The target is an ATP-binding domain-containing protein from Streptomyces.

Target sequence: GRRFELTVNYRNPAEIAELAAKVLALAMPGSQSPSAVRSTGVEPRFAVVEDSLAETVRAEAARLLGLVDGTVGVVVAMNRREEARRWLEGLGDRVVALGSLEAKGLEYDATVVVSPAEIADESPAGLRVLYVALTRATQQLTVVSCERDEPDASGVPDLLRD

Starting minibinder: QNYTKEELIDMAFDIAYDVAIFGIESLDEADRKIMKAFFNVFSKEESIEIIRKRGKNGGYPDKDTETYIEIFEVLRQ

Modelled complex:
């Protein structure tokens, strides 16, 4: 059993923290999620790949670069790191592609999390890794779903639905 | 990797947060390297001061500030 508990999420706004809490509930049933101390008023955005993953992710990253002043992280499954770097070529120095295991300990003004299902499926600890990926953004989060994510009509992936 | 002091502080708090959520067993090799770098830069006294200052500035409940101090002490060992 754990010996430590925190009551406050100081890093993420409520909108992001609430979404990440759904993954935590799956990863650690019965755990308590710390409560956010602030709200941005901006809900996470859900985008669904129709034709091209590369074009979808690039478009969403570019959108966030227009909405935040600082940095944008694009988090993908580890095996997609090289592809993701190619997707972002030409978008400037404020955006970076990261593998799911590389995002830990870092934070960005905004993030694009690419395929929660791919990240969760990488390892037995994949739900914990996904939680970490979802909680890197201090302002805005976009989640991009592939077919594997089984998004609903609103674009919300299976792992992030109630 | 070259990290600023501010980056090390943020990363160390992020690791401590994860320890509170997932347990100390969740630390991987990258986490340990980051914490080692943090402890090479900041003494125990400096670490406690940093934690108390962040807690005060961020409006943390006193319990959470003390929890962070405890986690950092465990990670220093």
């Amino acid at each position: 059993g754990r010996r430590f508990e925190l009551t406050v999420n100081y890093r993420n706004p409520a909108e992001i923290a609430e979404l990440a809490a759904k993954v935590l509930a799956l990863a650690m049933p019965g755990s308590q999620s710390p409560s956010a101390v602030r709200s941005t008023g901006v809900e996470p955005r859900f985008a669904v790949v129709e034709d091209s993953l590369a074009e979808t992710v690039r478009a969403e990253a570019a959108r966030l670069l227009g909405l935040v002043d600082g940095t944008v992280g694009v988090v993908v499954a580890m095996n997609r790191r090289e592809e993701a770097r190619r997707w972002l070529e030409g978008l400037g120095d404020r955006v970076v592609a990261l593998g799911s295991l590389e995002a830990k300990g870092l934070e960005y003004d905004a993030t694009v999390v690419v395929s929660p299902a791919e990240i969760a499926d990488e390892s037995p600890a994949g739900l914990r890794v996904l939680y970490v990926a979802l909680t890197r953004a201090t302002q805005q989060l976009t989640v991009v779903s592939c077919e594997r994510d089984e998004p609903d009509a609103s674009g919300v992936p299976d792992l992030l639905r109630d | 990797q070259n990290y600023t002091k501010e980056e090390l502080i943020d990363m160390a708090f992020d690791i401590a947060y994860d320890v509170a959520i997932f347990g100390i067993e969740s630390l991987d090799e990258a986490d340990r390297k980051i914490m080692k770098a943090f402890f090479n830069v900041f003494s125990k006294e400096e670490s406690i001061e940093i934690i108390r200052k962040r807690g005060k500035n961020g409006g943390y409940p006193d319990k959470d500030t003390e929890t962070y101090i405890e986690i950092f002490e465990v990670l220093r060992q």

Every structure and binding verdict here comes from computation, not experiment.

## Mutant 1: T67R

T67R is expected to be a weaker binder than the starting design. In binder helix 4, Thr67 rests against target Phe4 and Leu6, and arginine keeps those contacts, so they do not explain the loss. A long, charged side chain may simply suit this nonpolar patch less well. The starting design remains the current lead.

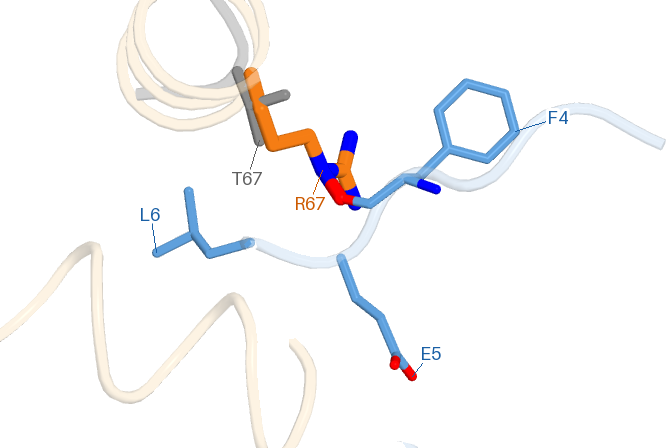
T67R beside target Phe4, Glu5 and Leu6, with the old side chain in gray, the new one in orange and target residues in blue. In every panel, a dashed line is a polar contact in that particular model; the text goes by what most predictions agree on, which may be fewer bonds.

## Mutant 2: F22L

With F22L, predicted binding is stronger. Phe22, in binder helix 1, lies across target Leu24, Met28, Arg128 and Tyr131, whereas leucine keeps only Tyr131. Elsewhere, binder Tyr17 gains a hydrogen bond to target Asn9, and binder Asp18 gains salt bridges to target Arg11 and Arg136, while binder Met11 and Asp14 let go of target Gly105. The smaller side chain may allow the helix to settle into a better position. This mutant becomes the current lead.

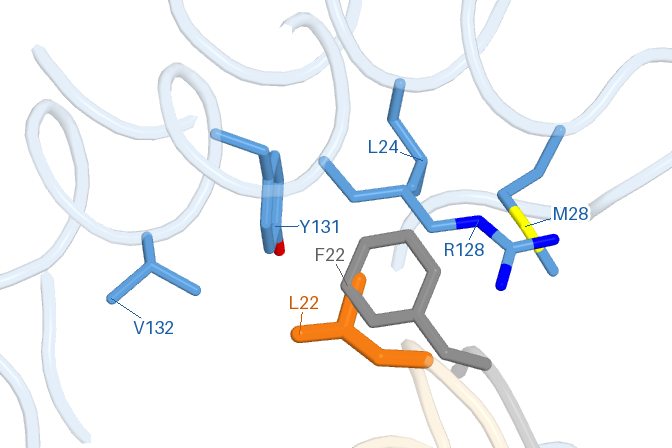
F22L with target Leu24, Met28, Arg128 and Tyr131.

## Mutant 3: D14N

D14N leaves predicted binding about the same. Asp14, in binder helix 1, sits near the like charge of target Glu107. Neutral asparagine hydrogen-bonds to that residue and to target Arg11. Relief from repulsion may be offset by weaker attraction to the arginine, and the mutation is not kept.

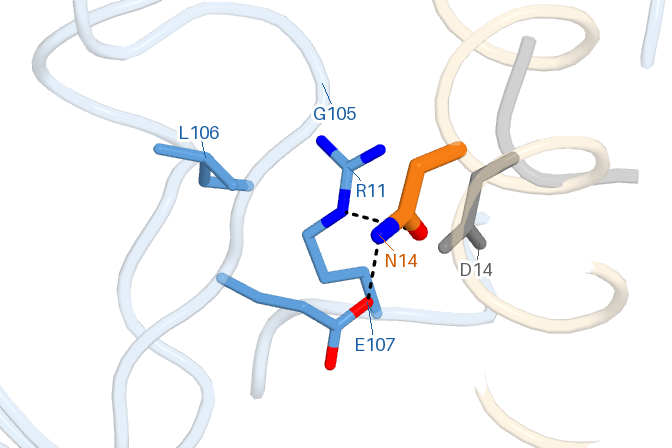
D14N with target Arg11, Gly105, Leu106 and Glu107.

## Mutant 4: I15V+A20G

I15V+A20G is superior by the score. Both positions are in binder helix 1, and residue 15 has no lasting contact with the target in either form. Ala20 leans on target Leu6, while glycine only grazes target Phe4, Glu5 and Leu6. Binder Lys63 gains a salt bridge to target Glu5, and binder Asp64 and Tyr68 lose contact with target Tyr10. Removing the methyl at position 20 may give the target loop room, though neither mutation is tested alone. Both carry forward.

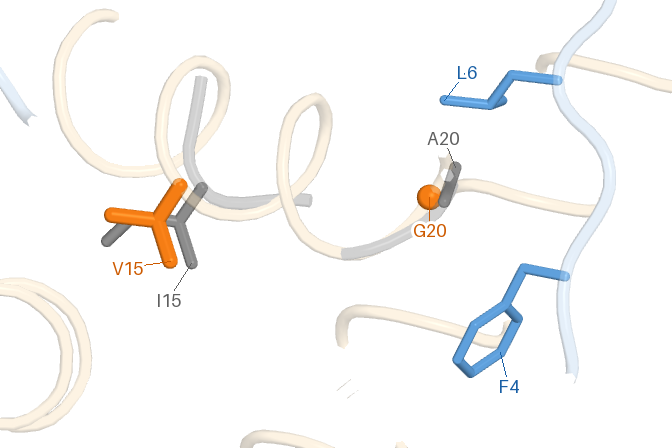
I15V+A20G with target Phe4 and Leu6.

## Mutant 5: V19I+I21M

V19I+I21M gives a predicted loss. In binder helix 1, residue 19 contacts target Phe4 either way. Met21 retains isoleucine's contacts with target Leu24, Pro34 and Tyr131 and also reaches target Leu6. The added reach does not pay, perhaps because the larger or longer side chains crowd the interface, but their effects cannot be separated. The pair is dropped.

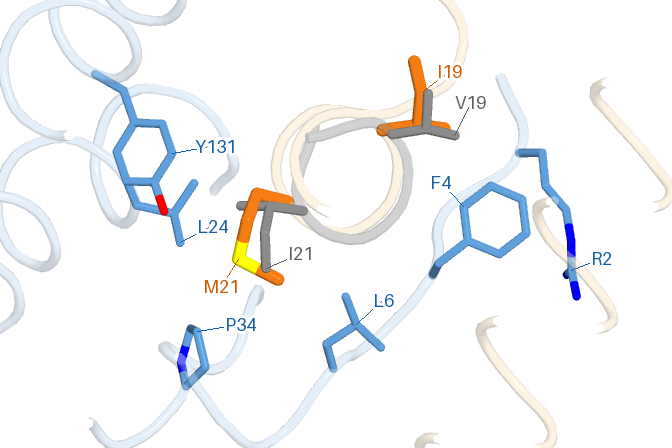
V19I+I21M with target Phe4, Leu6, Leu24, Pro34 and Tyr131.

## Mutant 6: D28S

By the score, D28S is level with the current lead. Asp28, in a binder loop, only brushes target Leu101 and Lys104, and serine makes no stable contact. Binder Asp18 picks up a salt bridge to target Lys104 with no net benefit. Position 28 appears peripheral, and aspartate stays.

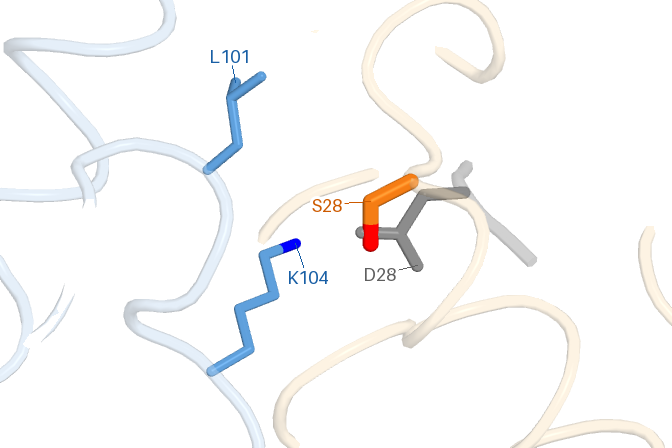
D28S with target Leu101 and Lys104.

## Mutant 7: D14N+G58Y+Y60L

D14N+G58Y+Y60L is expected to be a stronger binder. Binder Asp14 pairs with target Arg11 but lies near the negative target Glu107; asparagine instead rests on Arg11 and hydrogen-bonds to it and to target Tyr10. In binder helix 3, Tyr58 presses against target Tyr10, which glycine hardly reached. Binder loop residue 60 switches from target Tyr10 to Val8 on becoming leucine.

Binder Tyr17 also gains contact with target Tyr10, and binder Ile21 with target Leu6, while the salt bridge from binder Lys63 to target Glu5 disappears. A better fit around target Tyr10 is a plausible cause. D14N alone made no difference on an earlier lead, so the credit belongs to the combination, which becomes the current lead.

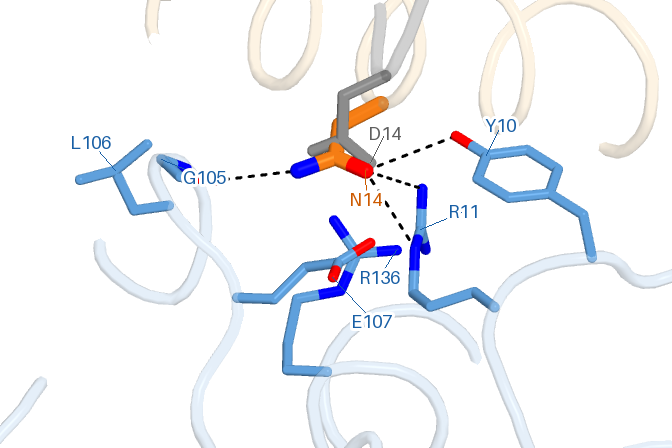
D14N with target Tyr10, Arg11, Glu107 and Arg136.

## Mutant 8: Y17H

Y17H brings neither a predicted gain nor a loss. In binder helix 1, Tyr17 lies against target Leu6, Asn9, Tyr10 and Arg11 and hydrogen-bonds to target Asn9 and Tyr131. Histidine gives up those bonds and the Leu6 contact. Binder Ile21 also leaves target Leu6, and binder Leu22 trades target Arg128 for Met28. The contacts do not explain why this costs so little, though a smaller ring may suffice. Tyrosine is retained.

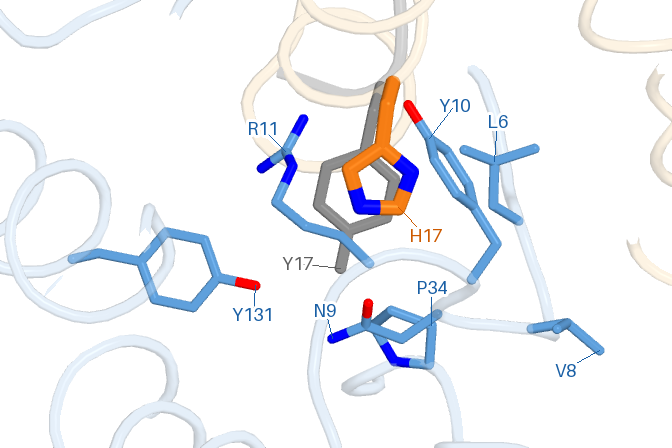
Y17H with target Leu6, Asn9, Tyr10, Arg11 and Tyr131.

## Mutant 9: E25S+T67D+I71N

Predicted binding is far weaker with E25S+T67D+I71N. In a binder loop, Ser25 replaces a faint contact with target Gly1 by a hydrogen bond to target Arg128. In binder helix 4, Asp67 and Asn71 still meet target Phe4, but residue 67 loses target Leu6. Binder Val19 comes off target Phe4, and binder Asn14 no longer rests on target Arg11. Placing a charge and an amide against an exposed aromatic ring probably spoils its hydrophobic cover, although no single mutation is isolated here. None is kept.

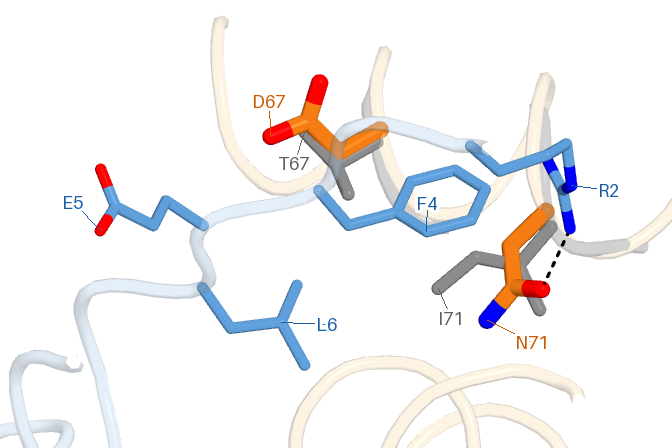
T67D and I71N with target Arg2, Phe4, Glu5 and Leu6.

## Mutant 10: G20T

G20T is inferior by the score. Threonine in binder helix 1 presses on target Phe4, Glu5 and Leu6, which glycine only skims. Meanwhile binder Val19 loses target Phe4 and binder Ile21 loses target Leu6. Target Glu107 gains a hydrogen bond from binder Asn14 but also comes near the negative binder Asp10. A branched side chain here seems to prop the helix away from the target loop, so Gly20 stays.

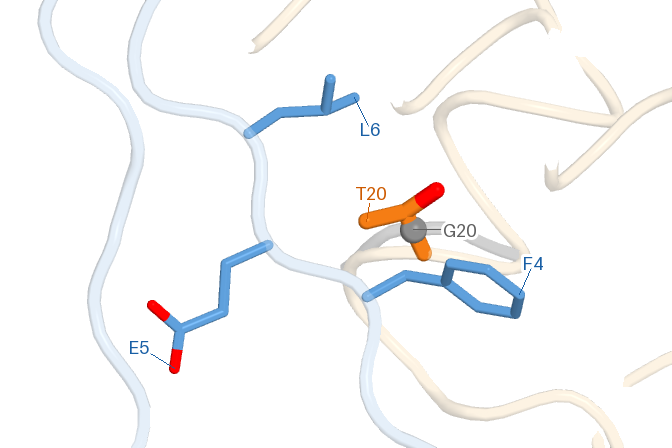
G20T with target Phe4, Glu5 and Leu6.

## Mutant 11: D18T

Predicted binding is essentially unchanged by D18T. Asp18, in binder helix 1, forms salt bridges with target Arg11 and Arg136, whereas threonine makes only glancing contact with target Lys104, Val132 and Arg136. The bridges may earn little beyond the cost of stripping water from their charges. The current lead keeps Asp18.

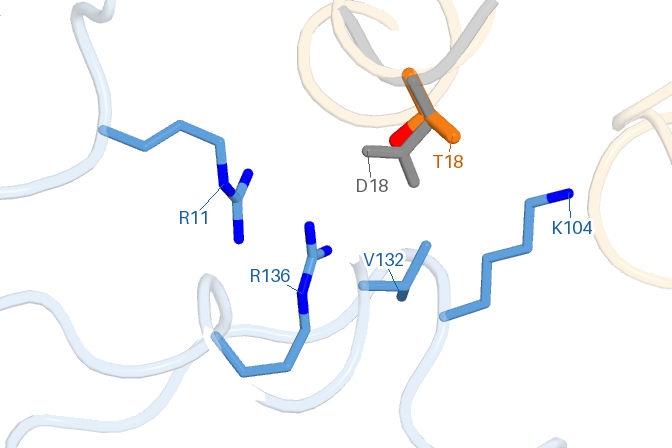
D18T with target Arg11, Lys104, Val132 and Arg136.

## Mutant 12: I71Q

I71Q causes a large predicted loss. Glutamine in binder helix 4 still touches target Phe4, as isoleucine does, but binder Val19 loses that ring and binder Ile21 loses target Leu6. This single mutation suggests that Phe4 needs a nonpolar partner at position 71, which may also hold neighboring contacts in place. The same reading fits mutant 9. Ile71 is retained.

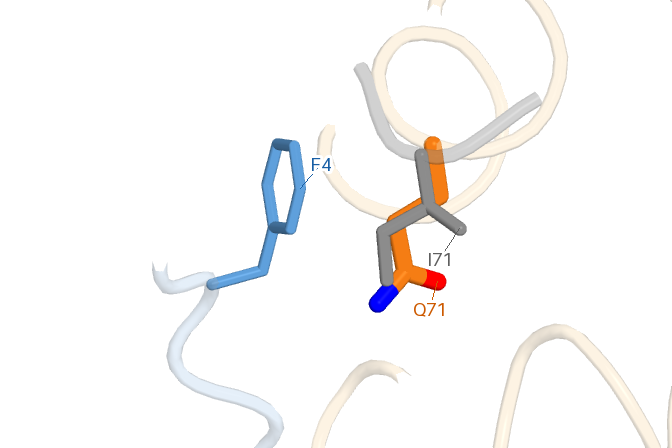
I71Q with target Phe4.

## Mutant 13: E25R

E25R is about equal to the current lead by the score. Either side chain at this binder loop position scarcely reaches target Gly1, which probably explains why reversing the charge matters so little. Glu25 stays.

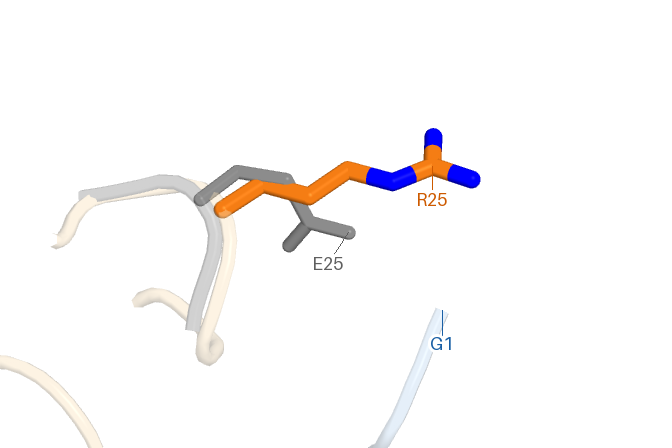
E25R with target Gly1.

## Mutant 14: D31E

D31E is expected to bind about as well as the current lead. Asp31, in binder helix 2, forms a salt bridge with target Lys104, while the longer glutamate lies against the lysine without one. That bridge appears to contribute little, and the mutation is not carried forward.

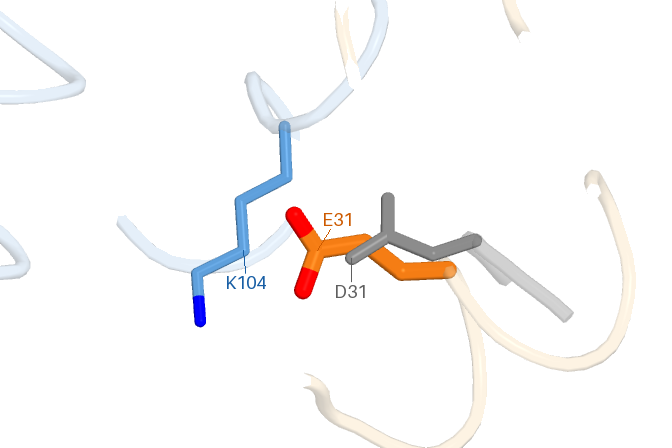
D31E with target Lys104.

## Mutant 15: D18G+Y68S+I71N

D18G+Y68S+I71N is far inferior by the score. In the current lead, binder Asp18 pairs with target Arg11 and Arg136, while Tyr68 and Ile71 of binder helix 4 cover target Leu6 and Phe4, respectively. The mutant cannot be placed reliably on the target, so its contacts are unknown. Loss of hydrophobic cover would agree with the other polar substitutions at position 71, and glycine could also loosen helix 1. The set is discarded.

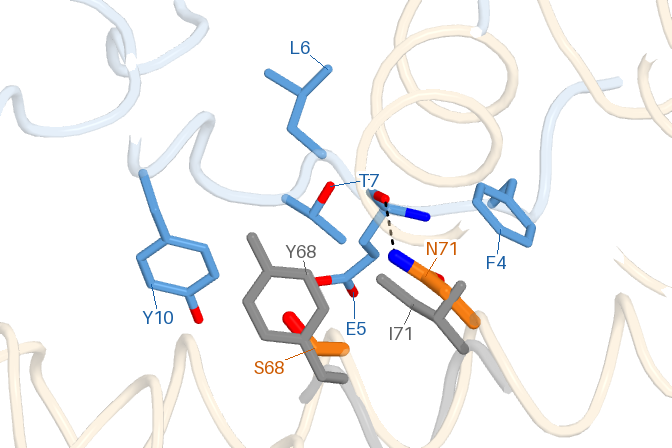
Y68S and I71N with target Phe4, Leu6, Thr7 and Tyr10.

## Mutant 16: I21V

I21V yields a predicted gain. Ile21, in binder helix 1, touches target Leu6, Leu24, Pro34 and Tyr131, and valine keeps all but Leu6. The shorter side chain may fit with less crowding, which would agree with the loss seen for the pair containing methionine here. This mutant becomes the current lead.

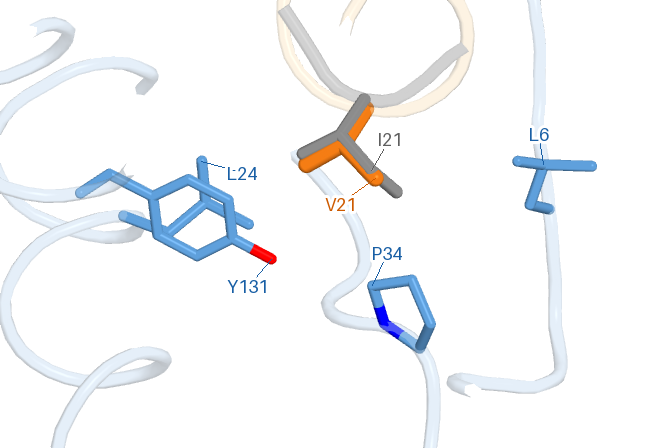
I21V with target Leu6, Leu24, Pro34 and Tyr131.

## Final design

Mutant 16 is the best overall, carrying D14N+I15V+A20G+I21V+F22L+G58Y+Y60L. Its predicted binding is far stronger than that of the starting design, and its interface is modelled with confidence.

Final sequence: QNYTKEELIDMAFNVAYDVGVLGIESLDEADRKIMKAFFNVFSKEESIEIIRKRGKNYGLPDKDTETYIEIFEVLRQ

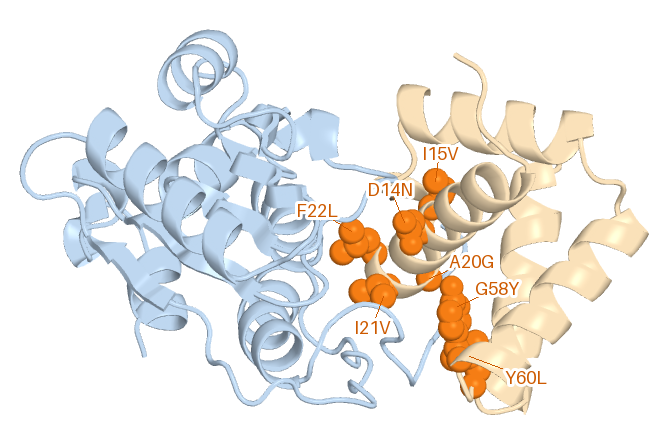
The final complex, with the target in pale blue, the binder in pale orange and side chains that differ from the start as orange spheres.

## What the predictions favor

The clearest preference is for nonpolar cover over target Phe4 and Leu6. Binder Val19, Thr67, Ile71 and Val74 gather around Phe4, while binder Tyr17, Thr67 and Tyr68 meet Leu6. Position 71 favors a hydrophobic residue such as isoleucine, since every mutant with an amide there has much weaker predicted binding.

Along binder helix 1, the predictions favor compact side chains: glycine at 20 beside the target loop, valine at 21 against target Leu24, Pro34 and Tyr131, and leucine at 22 against target Arg128 and Tyr131. Around target Val8, Tyr10 and Arg11, they favor the combination of a neutral amide at binder position 14, an aromatic ring at 58 and leucine at 60. Binder Asp64 hydrogen-bonds to the backbone of target Thr7 and Val8, though no mutation tests its importance.

Binder positions 17, 18, 25, 28 and 31 tolerate the single substitutions tried, even where hydrogen bonds or salt bridges disappear. The changes to avoid, by these predictions, are a polar residue at 71, a charge at 67 and added bulk across positions 19 to 22.